The surface we are looking at belongs to a HicB family antitoxin from a type II toxin-antitoxin system in Bacteroidota. Our binder, a nanobody, covers an exposed strand edge with aromatic residues nearby, an adjoining loop, and a helix that mixes greasy and acidic side chains.

Here is the target: MKKTITVTIERNEDAFFAYTAQIDGCTAGGFTFDEVKTNIEEMIGLCIDEDMSLAKEYSRGYRLNFEVDLGSVFKLLPEVNISSLAKLAGMNPGLLRQYASGAKRASEEQAGKINMAISTLANKLNSLRLTGW

And here is the starting nanobody: EVQLVESGGGLVQPGGSLRLSCAASGFTFSGFNMSWVRQAPGKGLEWVAVIEFFGNRTDYVDSVKGRFTISRDNAKKSLYLQMNSLRAEDTAVYYCARSGYSRRLRRLRGPVRGQGTLVTVSS

Predicted structure:
């Protein structure tokens, strides 16, 4: 029976970083979402291999469950109206508020929907410049 | 392939200074916490210092606080340890390593280390 390791991915203005609920001190970073996923996967393997207790606990293997702390992202976007972004993303506004506050973690799929909505907003903002018309 | 190459060790008198360097390759250097670990003659490995990939947050074993400074240069993929006020008890082979770090528990994780550089503090 494989056990699950839950990885939380956050970001600040500079980079992404990741940590696990099950392995204290197991952390990694990256400049892209894919990089941080690769790096934390590598660090998890290193942590398990060097710790006899962890090696025993995970001897039958493990699988990773990735979650995104969108609260870390929305701290960088105080200008964005949550309800309006939820409509753009096709998502319940109450749910998005829970993600934006950090009360709830998003799956990769849910974070992807929100990332697409943010990209749509970014494209709109670029096309609606106030100067240089 | 992951490579960590330490340098800068040597013979120094008590009270002296040395600066250790570690050149890294084969992994995304900026995505990992990095540490210095030492092994004194006839003893096991001892954690010395860690620098987190995020910000300039550092931590040290109590015996070197105020004397040693860990730093990194992500552009050069390099890790450094400035050692001042050296004592005979600092004599060891020093290794650089990728590590996980729990600041709450003051605990390092991970096995990777380089080939080491010898520091001898002797009159």

Every structure and effect we discuss is computed, and none has been confirmed by experiment. Residues are numbered straight along each chain, without an antibody numbering scheme.

At the outset, CDR1 pairs with the strand at target G29, CDR2 rests against target F17, and the arginines of CDR3 reach target E42 and D51. Each design is made from the best so far, which we call the parent, and compared with it.

We begin in CDR3 with Y101R, a change predicted to hurt binding badly. The tyrosine only grazes target G25, yet with arginine the nanobody has no reliable placement. So light a contact does not explain the loss, though the ring may support the loop's shape. We keep the tyrosine.

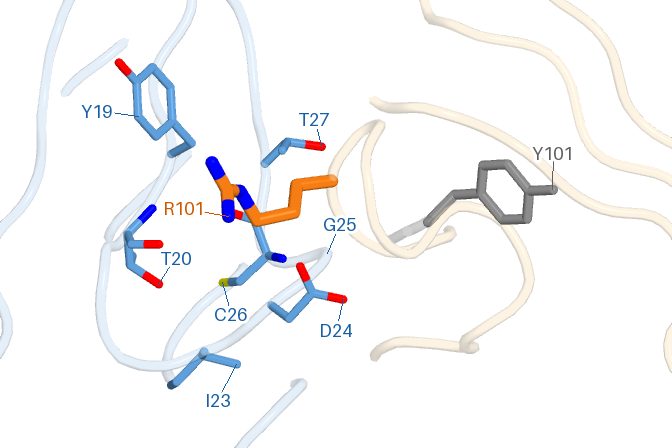
Y101R laid onto the parent's pose, with the old side chain gray, the new one orange, and target residues including D24, G25 and T27 blue. Throughout, dashed lines are the polar contacts of just the one model drawn; the text goes by what most predictions agree on, which may be fewer bonds.

After P111L, also in CDR3, the modelled interface is plausibly more stable. Proline lies against L46 and E50 on the target helix, whereas leucine just brushes E50. Elsewhere, binder F54 meets target F17, and binder N33 loses its hydrogen bond to target T27. The benefit may come from the nanobody settling differently once the rigid proline is gone. This becomes the parent.

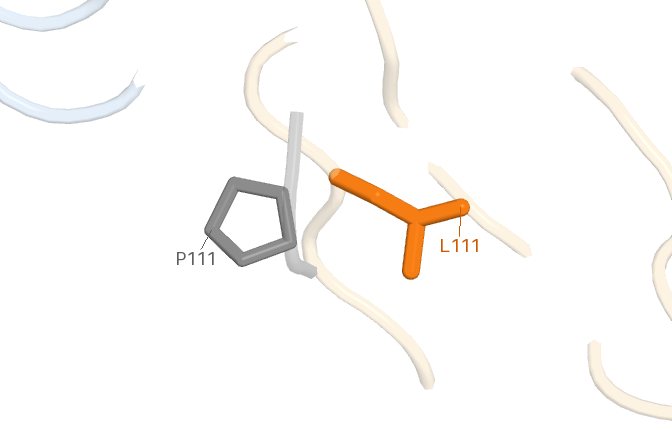
P111L, with the old binder laid onto the new pose and no target residue near enough to draw.

Introducing T28R in CDR1 and L111N in CDR3 is expected to lower binding. Threonine sits against target F31 and hydrogen-bonds to target E35. Arginine still touches E35, but loses those interactions and makes no salt bridge, so opposite charges alone promise little. Asparagine skims target E50 just as leucine does. The contacts point toward position 28, although either swap could be responsible, and we take neither.

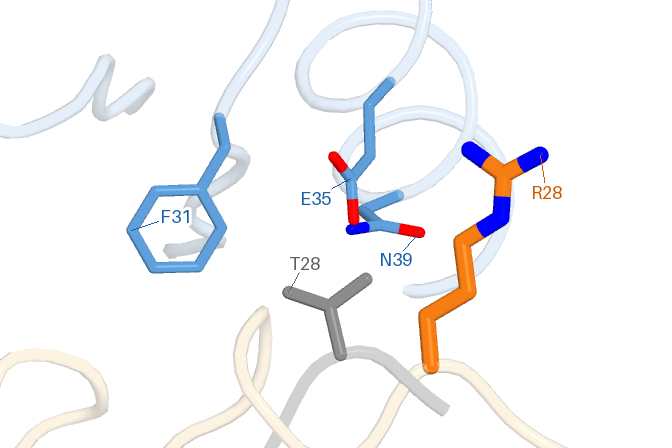
T28R beside target F31, E35 and N39.

F53T in CDR2 with R98P in CDR3 appears severely detrimental to predicted binding. In the parent, F53 covers target F17 and G29, and R98 forms a salt bridge with target E42. The variant finds no dependable pose. Threonine offers less surface, and proline removes a charge while constraining the backbone, but we cannot divide the blame. The parent stands.

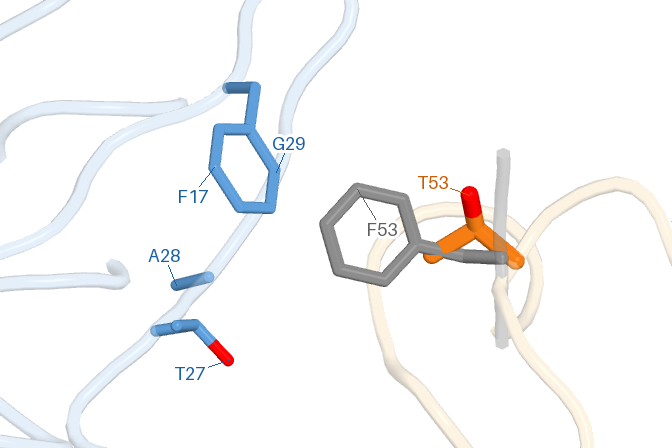
F53T laid onto the parent's pose, near target F17, A28 and G29.

Swapping in G31F and F32L should, by prediction, leave the nanobody a weaker binder. Both sit in CDR1. The new F31 keeps the backbone hydrogen bond to target G29 and spreads over target A15, G30 and F31. Meanwhile, binder F32 lies against target A28, N39 and M43, and its replacement scarcely reaches M43. Perhaps the added surface cannot repay the loss of a well-seated ring. Both swaps are dropped.

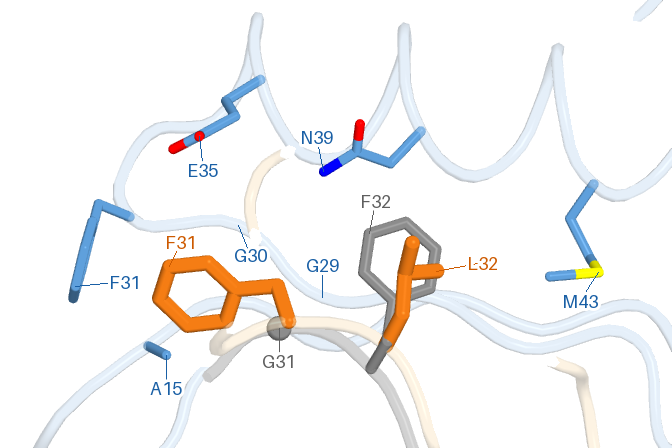
G31F and F32L among target A15, G29, F31, N39 and M43.

Together, F53R in CDR2 and L105F in CDR3 are about neutral for computed binding. Arginine stays against target F17 but gives up target G29. Phenylalanine makes less contact with target D24 than leucine does, and binder R104 loses its salt bridge to that aspartate. Arginine's long, flat-ended side chain may partly stand in for a ring. With no clear gain, we keep the parent.

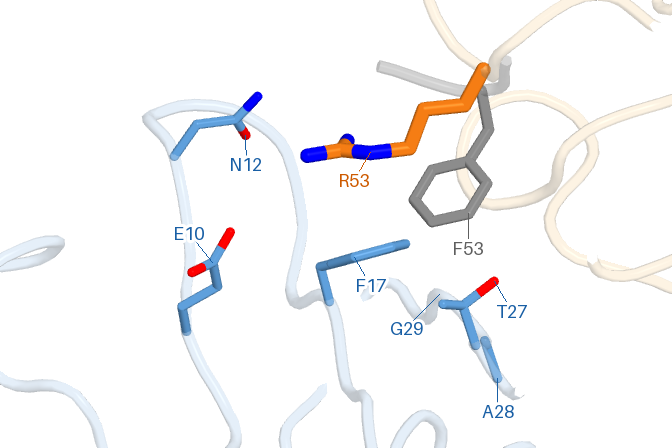
F53R near target F17, A28 and G29.

With G55W in CDR2, the predicted interface is plausibly more stable. Glycine has no lasting contact, and even tryptophan only grazes target F17. But look at its neighbour: binder F54 now reaches target E10 and R11 and gains a backbone hydrogen bond to target N12. The swap may work by repositioning the loop, and we carry it forward.

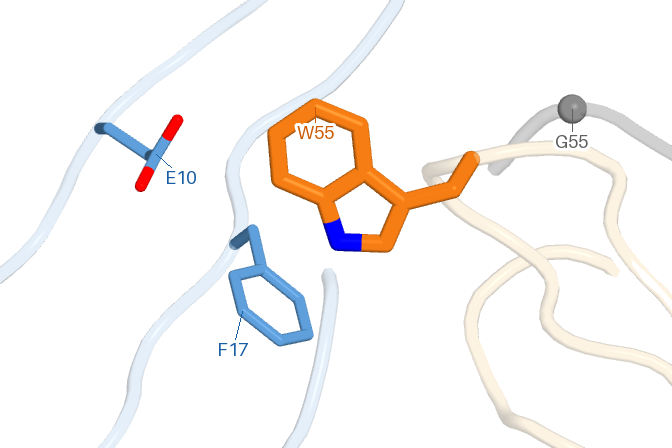
G55W with target E10 and F17.

Introducing F54S next door is predicted to lower binding sharply. Phenylalanine spans target E10, R11, N12, F16 and F17, while serine keeps only a faint touch on F17. CDR3 suffers too, losing contacts with target T27 and I23. This lone swap suggests that a large side chain here steadies the wider interface, so we discard the serine.

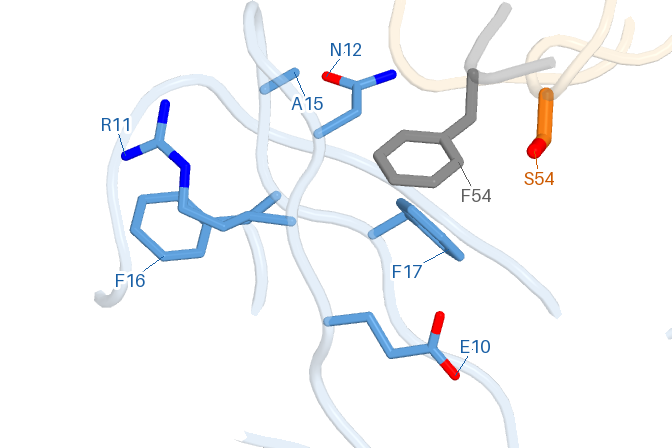
F54S facing target E10, R11, N12, F16 and F17.

Back in CDR3, Y101H appears highly detrimental to modelled binding. In this parent, Y101 makes backbone hydrogen bonds with target G25 and T27; with histidine, no trustworthy pose emerges. Histidine, like arginine, has the backbone atoms to make such bonds, so we might infer that tyrosine's side chain holds the backbone in place. Tyrosine stays.

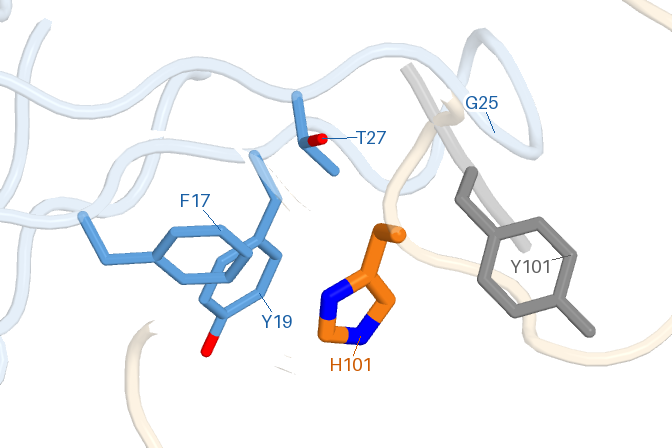
Y101H beside target F17, Y19, G25 and T27.

Swapping in F54W in CDR2 and S99T in CDR3 is expected to make the nanobody a stronger binder. Tryptophan covers the same patch as phenylalanine and extends to target A15, although the hydrogen bond to target N12 goes, as does the one from binder Y101 to target T27. Position 99 just skims target M43 either way. The larger ring is a tempting explanation, but the swaps arrive together, and both enter the parent.

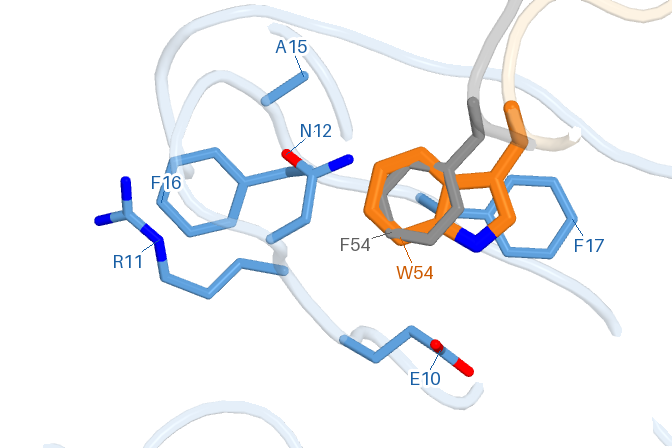
F54W against target R11, N12, A15, F16 and F17.

The combination of N33D in CDR1 and N56G in CDR2 is predicted to help binding. Local contacts do not tell us why: position 33 still only brushes target T27, and position 56 has no persistent partner before or after. Farther off, binder T28 gains a hydrogen bond to target N39, while binder S30 leaves target F31 and binder W54 leaves target E10. The loops may have shifted subtly. We adopt both swaps.

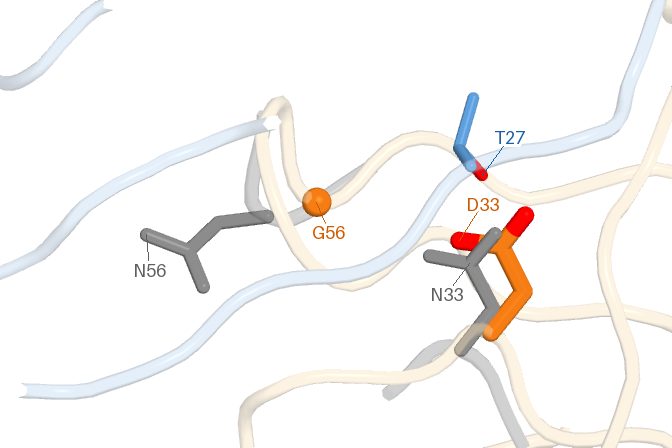
N33D and N56G, shown with target T27.

After D33N in CDR1 and W55R in CDR2, the computed interface is plausibly much less stable. Restoring asparagine leaves the light contact with target T27 unchanged. Binder W55, however, now rests on target F17, and arginine finds no steady hold. Binder T28 also loses target F31, E35 and N39, despite new contacts from binder S30 and L105. Losing the ring may matter, but so may the reversal at 33. We keep neither.

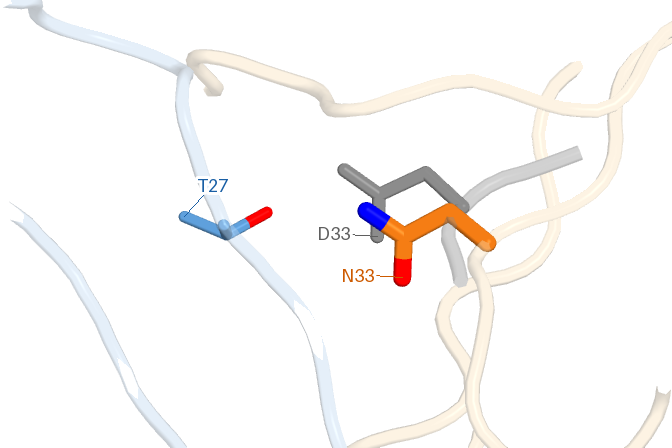
D33N next to target T27.

Introducing W54F in CDR2 with R109G in CDR3 is expected to lower binding greatly. Phenylalanine recovers its earlier contacts, including the hydrogen bond to target N12. R109 lies along target I23, G25 and C47, hydrogen-bonds to the backbone of target D24, and pairs with target D51; glycine leaves only glancing contacts. Since phenylalanine serves in earlier parents, the missing arginine is the likelier cause. The parent is unchanged.

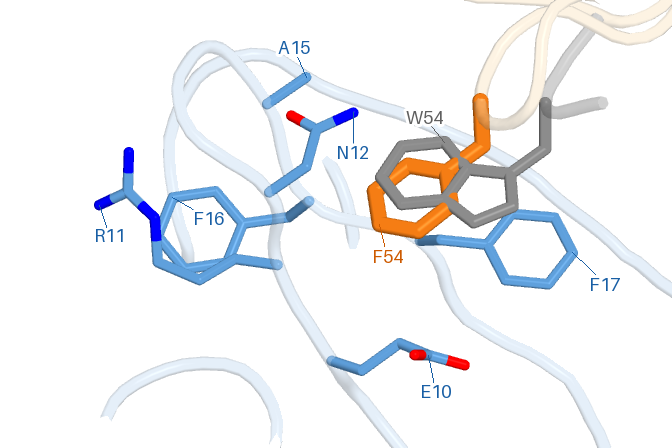
W54F against target E10, R11, N12, F16 and F17.

R98N with S102Y, both in CDR3, appears very damaging to predicted binding. The parent uses R98 for its salt bridge to target E42, and S102 to nestle against target D24 and hydrogen-bond to it. The variant cannot be placed with confidence. Lost charge, added bulk or both could account for that, and we set the pair aside.

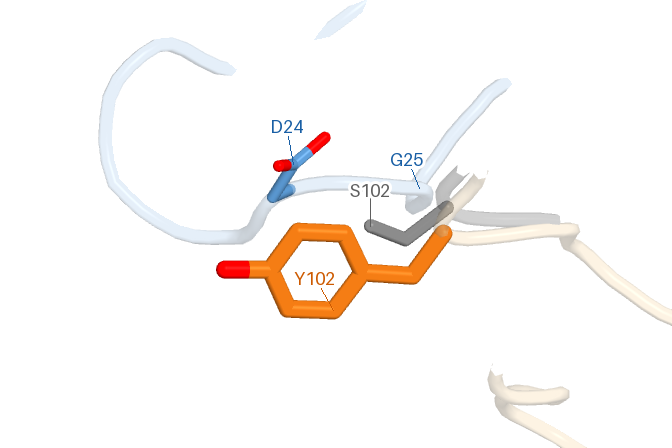
S102Y, from the design with R98N, laid onto the parent's pose by target D24 and G25.

Swapping S102R and G110E into CDR3 leaves a far weaker binder in the prediction. Arginine does form a salt bridge with target D24, and binder R109 and L111 gain contacts on the helix. But G110's backbone hydrogen bond to target E50 disappears, and glutamate finds no partner. Binder Y101 loses its pairing with target G25, and binder T28 its bond to target N39. Glutamate may be repelled by this acidic surface, or arginine may crowd the loop. Neither is retained.

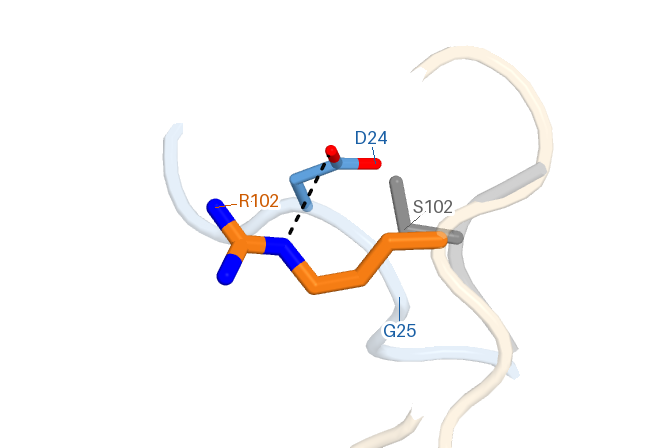
S102R with target D24 and G25.

The paired CDR3 swaps S102G and V112I are predicted to hurt binding considerably. Isoleucine sits more fully on target L46 than valine does, but glycine loses serine's hydrogen bond and only skirts target D24 and G25. Binder R104 also loses its salt bridge to D24, and binder R109 slips from target I23. Serine may organize this stretch of loop, though its effect is not isolated. We stay with the parent.

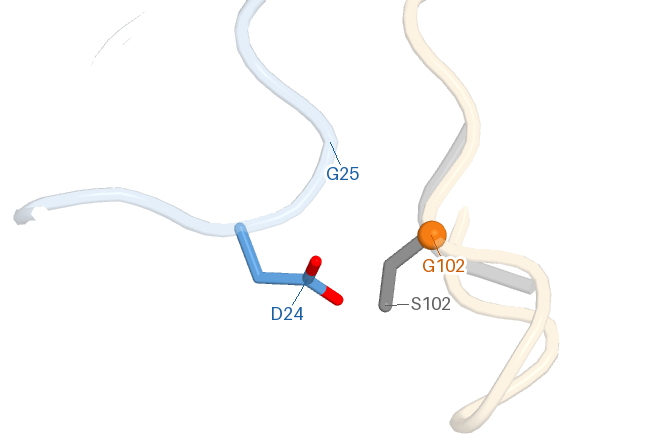
S102G with target D24 and G25.

After R98H and S102Y in CDR3, the modelled interface is plausibly far less stable. The side chains that engage target E42 and D24 are replaced, and no convincing pose results. Histidine is shorter than arginine and mostly uncharged, so it is probably a poor partner for E42. Because tyrosine again comes along at 102, we cannot separate the two effects. Both are left behind.

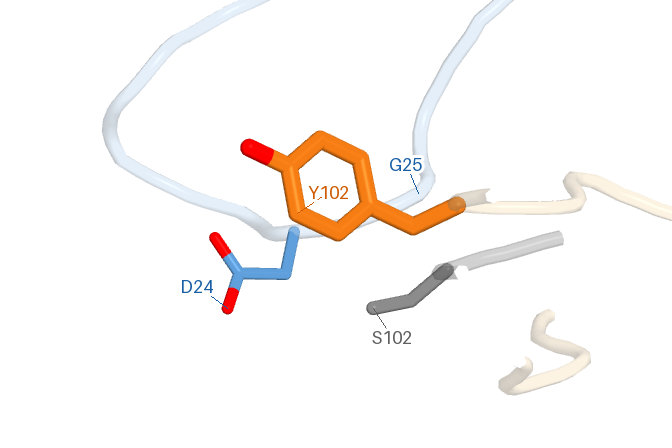
S102Y, from the design with R98H, laid onto the parent's pose by target D24 and G25.

Our best design, then, carries N33D, F54W, G55W, N56G, S99T and P111L. Its interface is modelled with confidence, and it is predicted to bind far better than the starting nanobody.

Here is its sequence: EVQLVESGGGLVQPGGSLRLSCAASGFTFSGFDMSWVRQAPGKGLEWVAVIEFWWGRTDYVDSVKGRFTISRDNAKKSLYLQMNSLRAEDTAVYYCARTGYSRRLRRLRGLVRGQGTLVTVSS

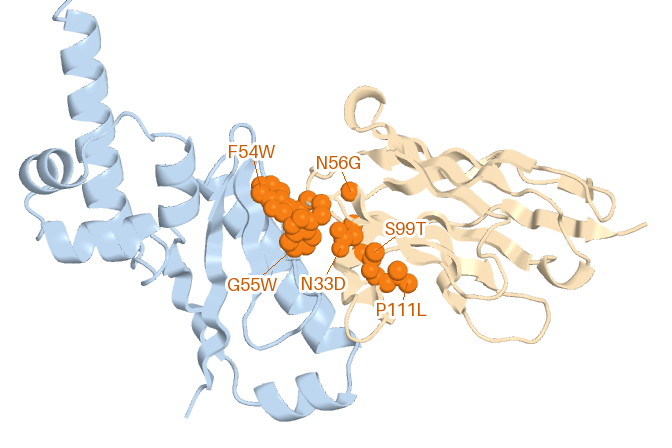
The final complex, with the target pale blue, the binder pale orange, and side chains that differ from the start as orange spheres.

So what does this target want? Over the strands around target F17, the predictions favor broad aromatic side chains in CDR2, especially at 54, supported by W55 and F53, although arginine at 53 is tolerated in one pairing. In CDR1, they favor T28 hydrogen-bonding to target E35 and N39, G31 pairing with the strand edge, and the ring of F32 against target M43.

Along the acidic loop and helix, they favor arginines: binder R98 for target E42, R104 for target D24, and R107 and R109 for target D51. Among these, the binder does best with tyrosine at 101, a small hydrogen-bonding serine at 102, glycine at 110 and leucine at 111. Binder D33, G56 and T99 belong to favored pairs, with their individual worth unresolved.

The predictions argue against shrinking binder position 54 or replacing Y101 and, with the caution due to paired swaps, against removing R98 or R109, changing the size of S102, or putting an acid at 110. They also favor judging each swap across the whole interface, because a new contact in one place often comes with losses in another.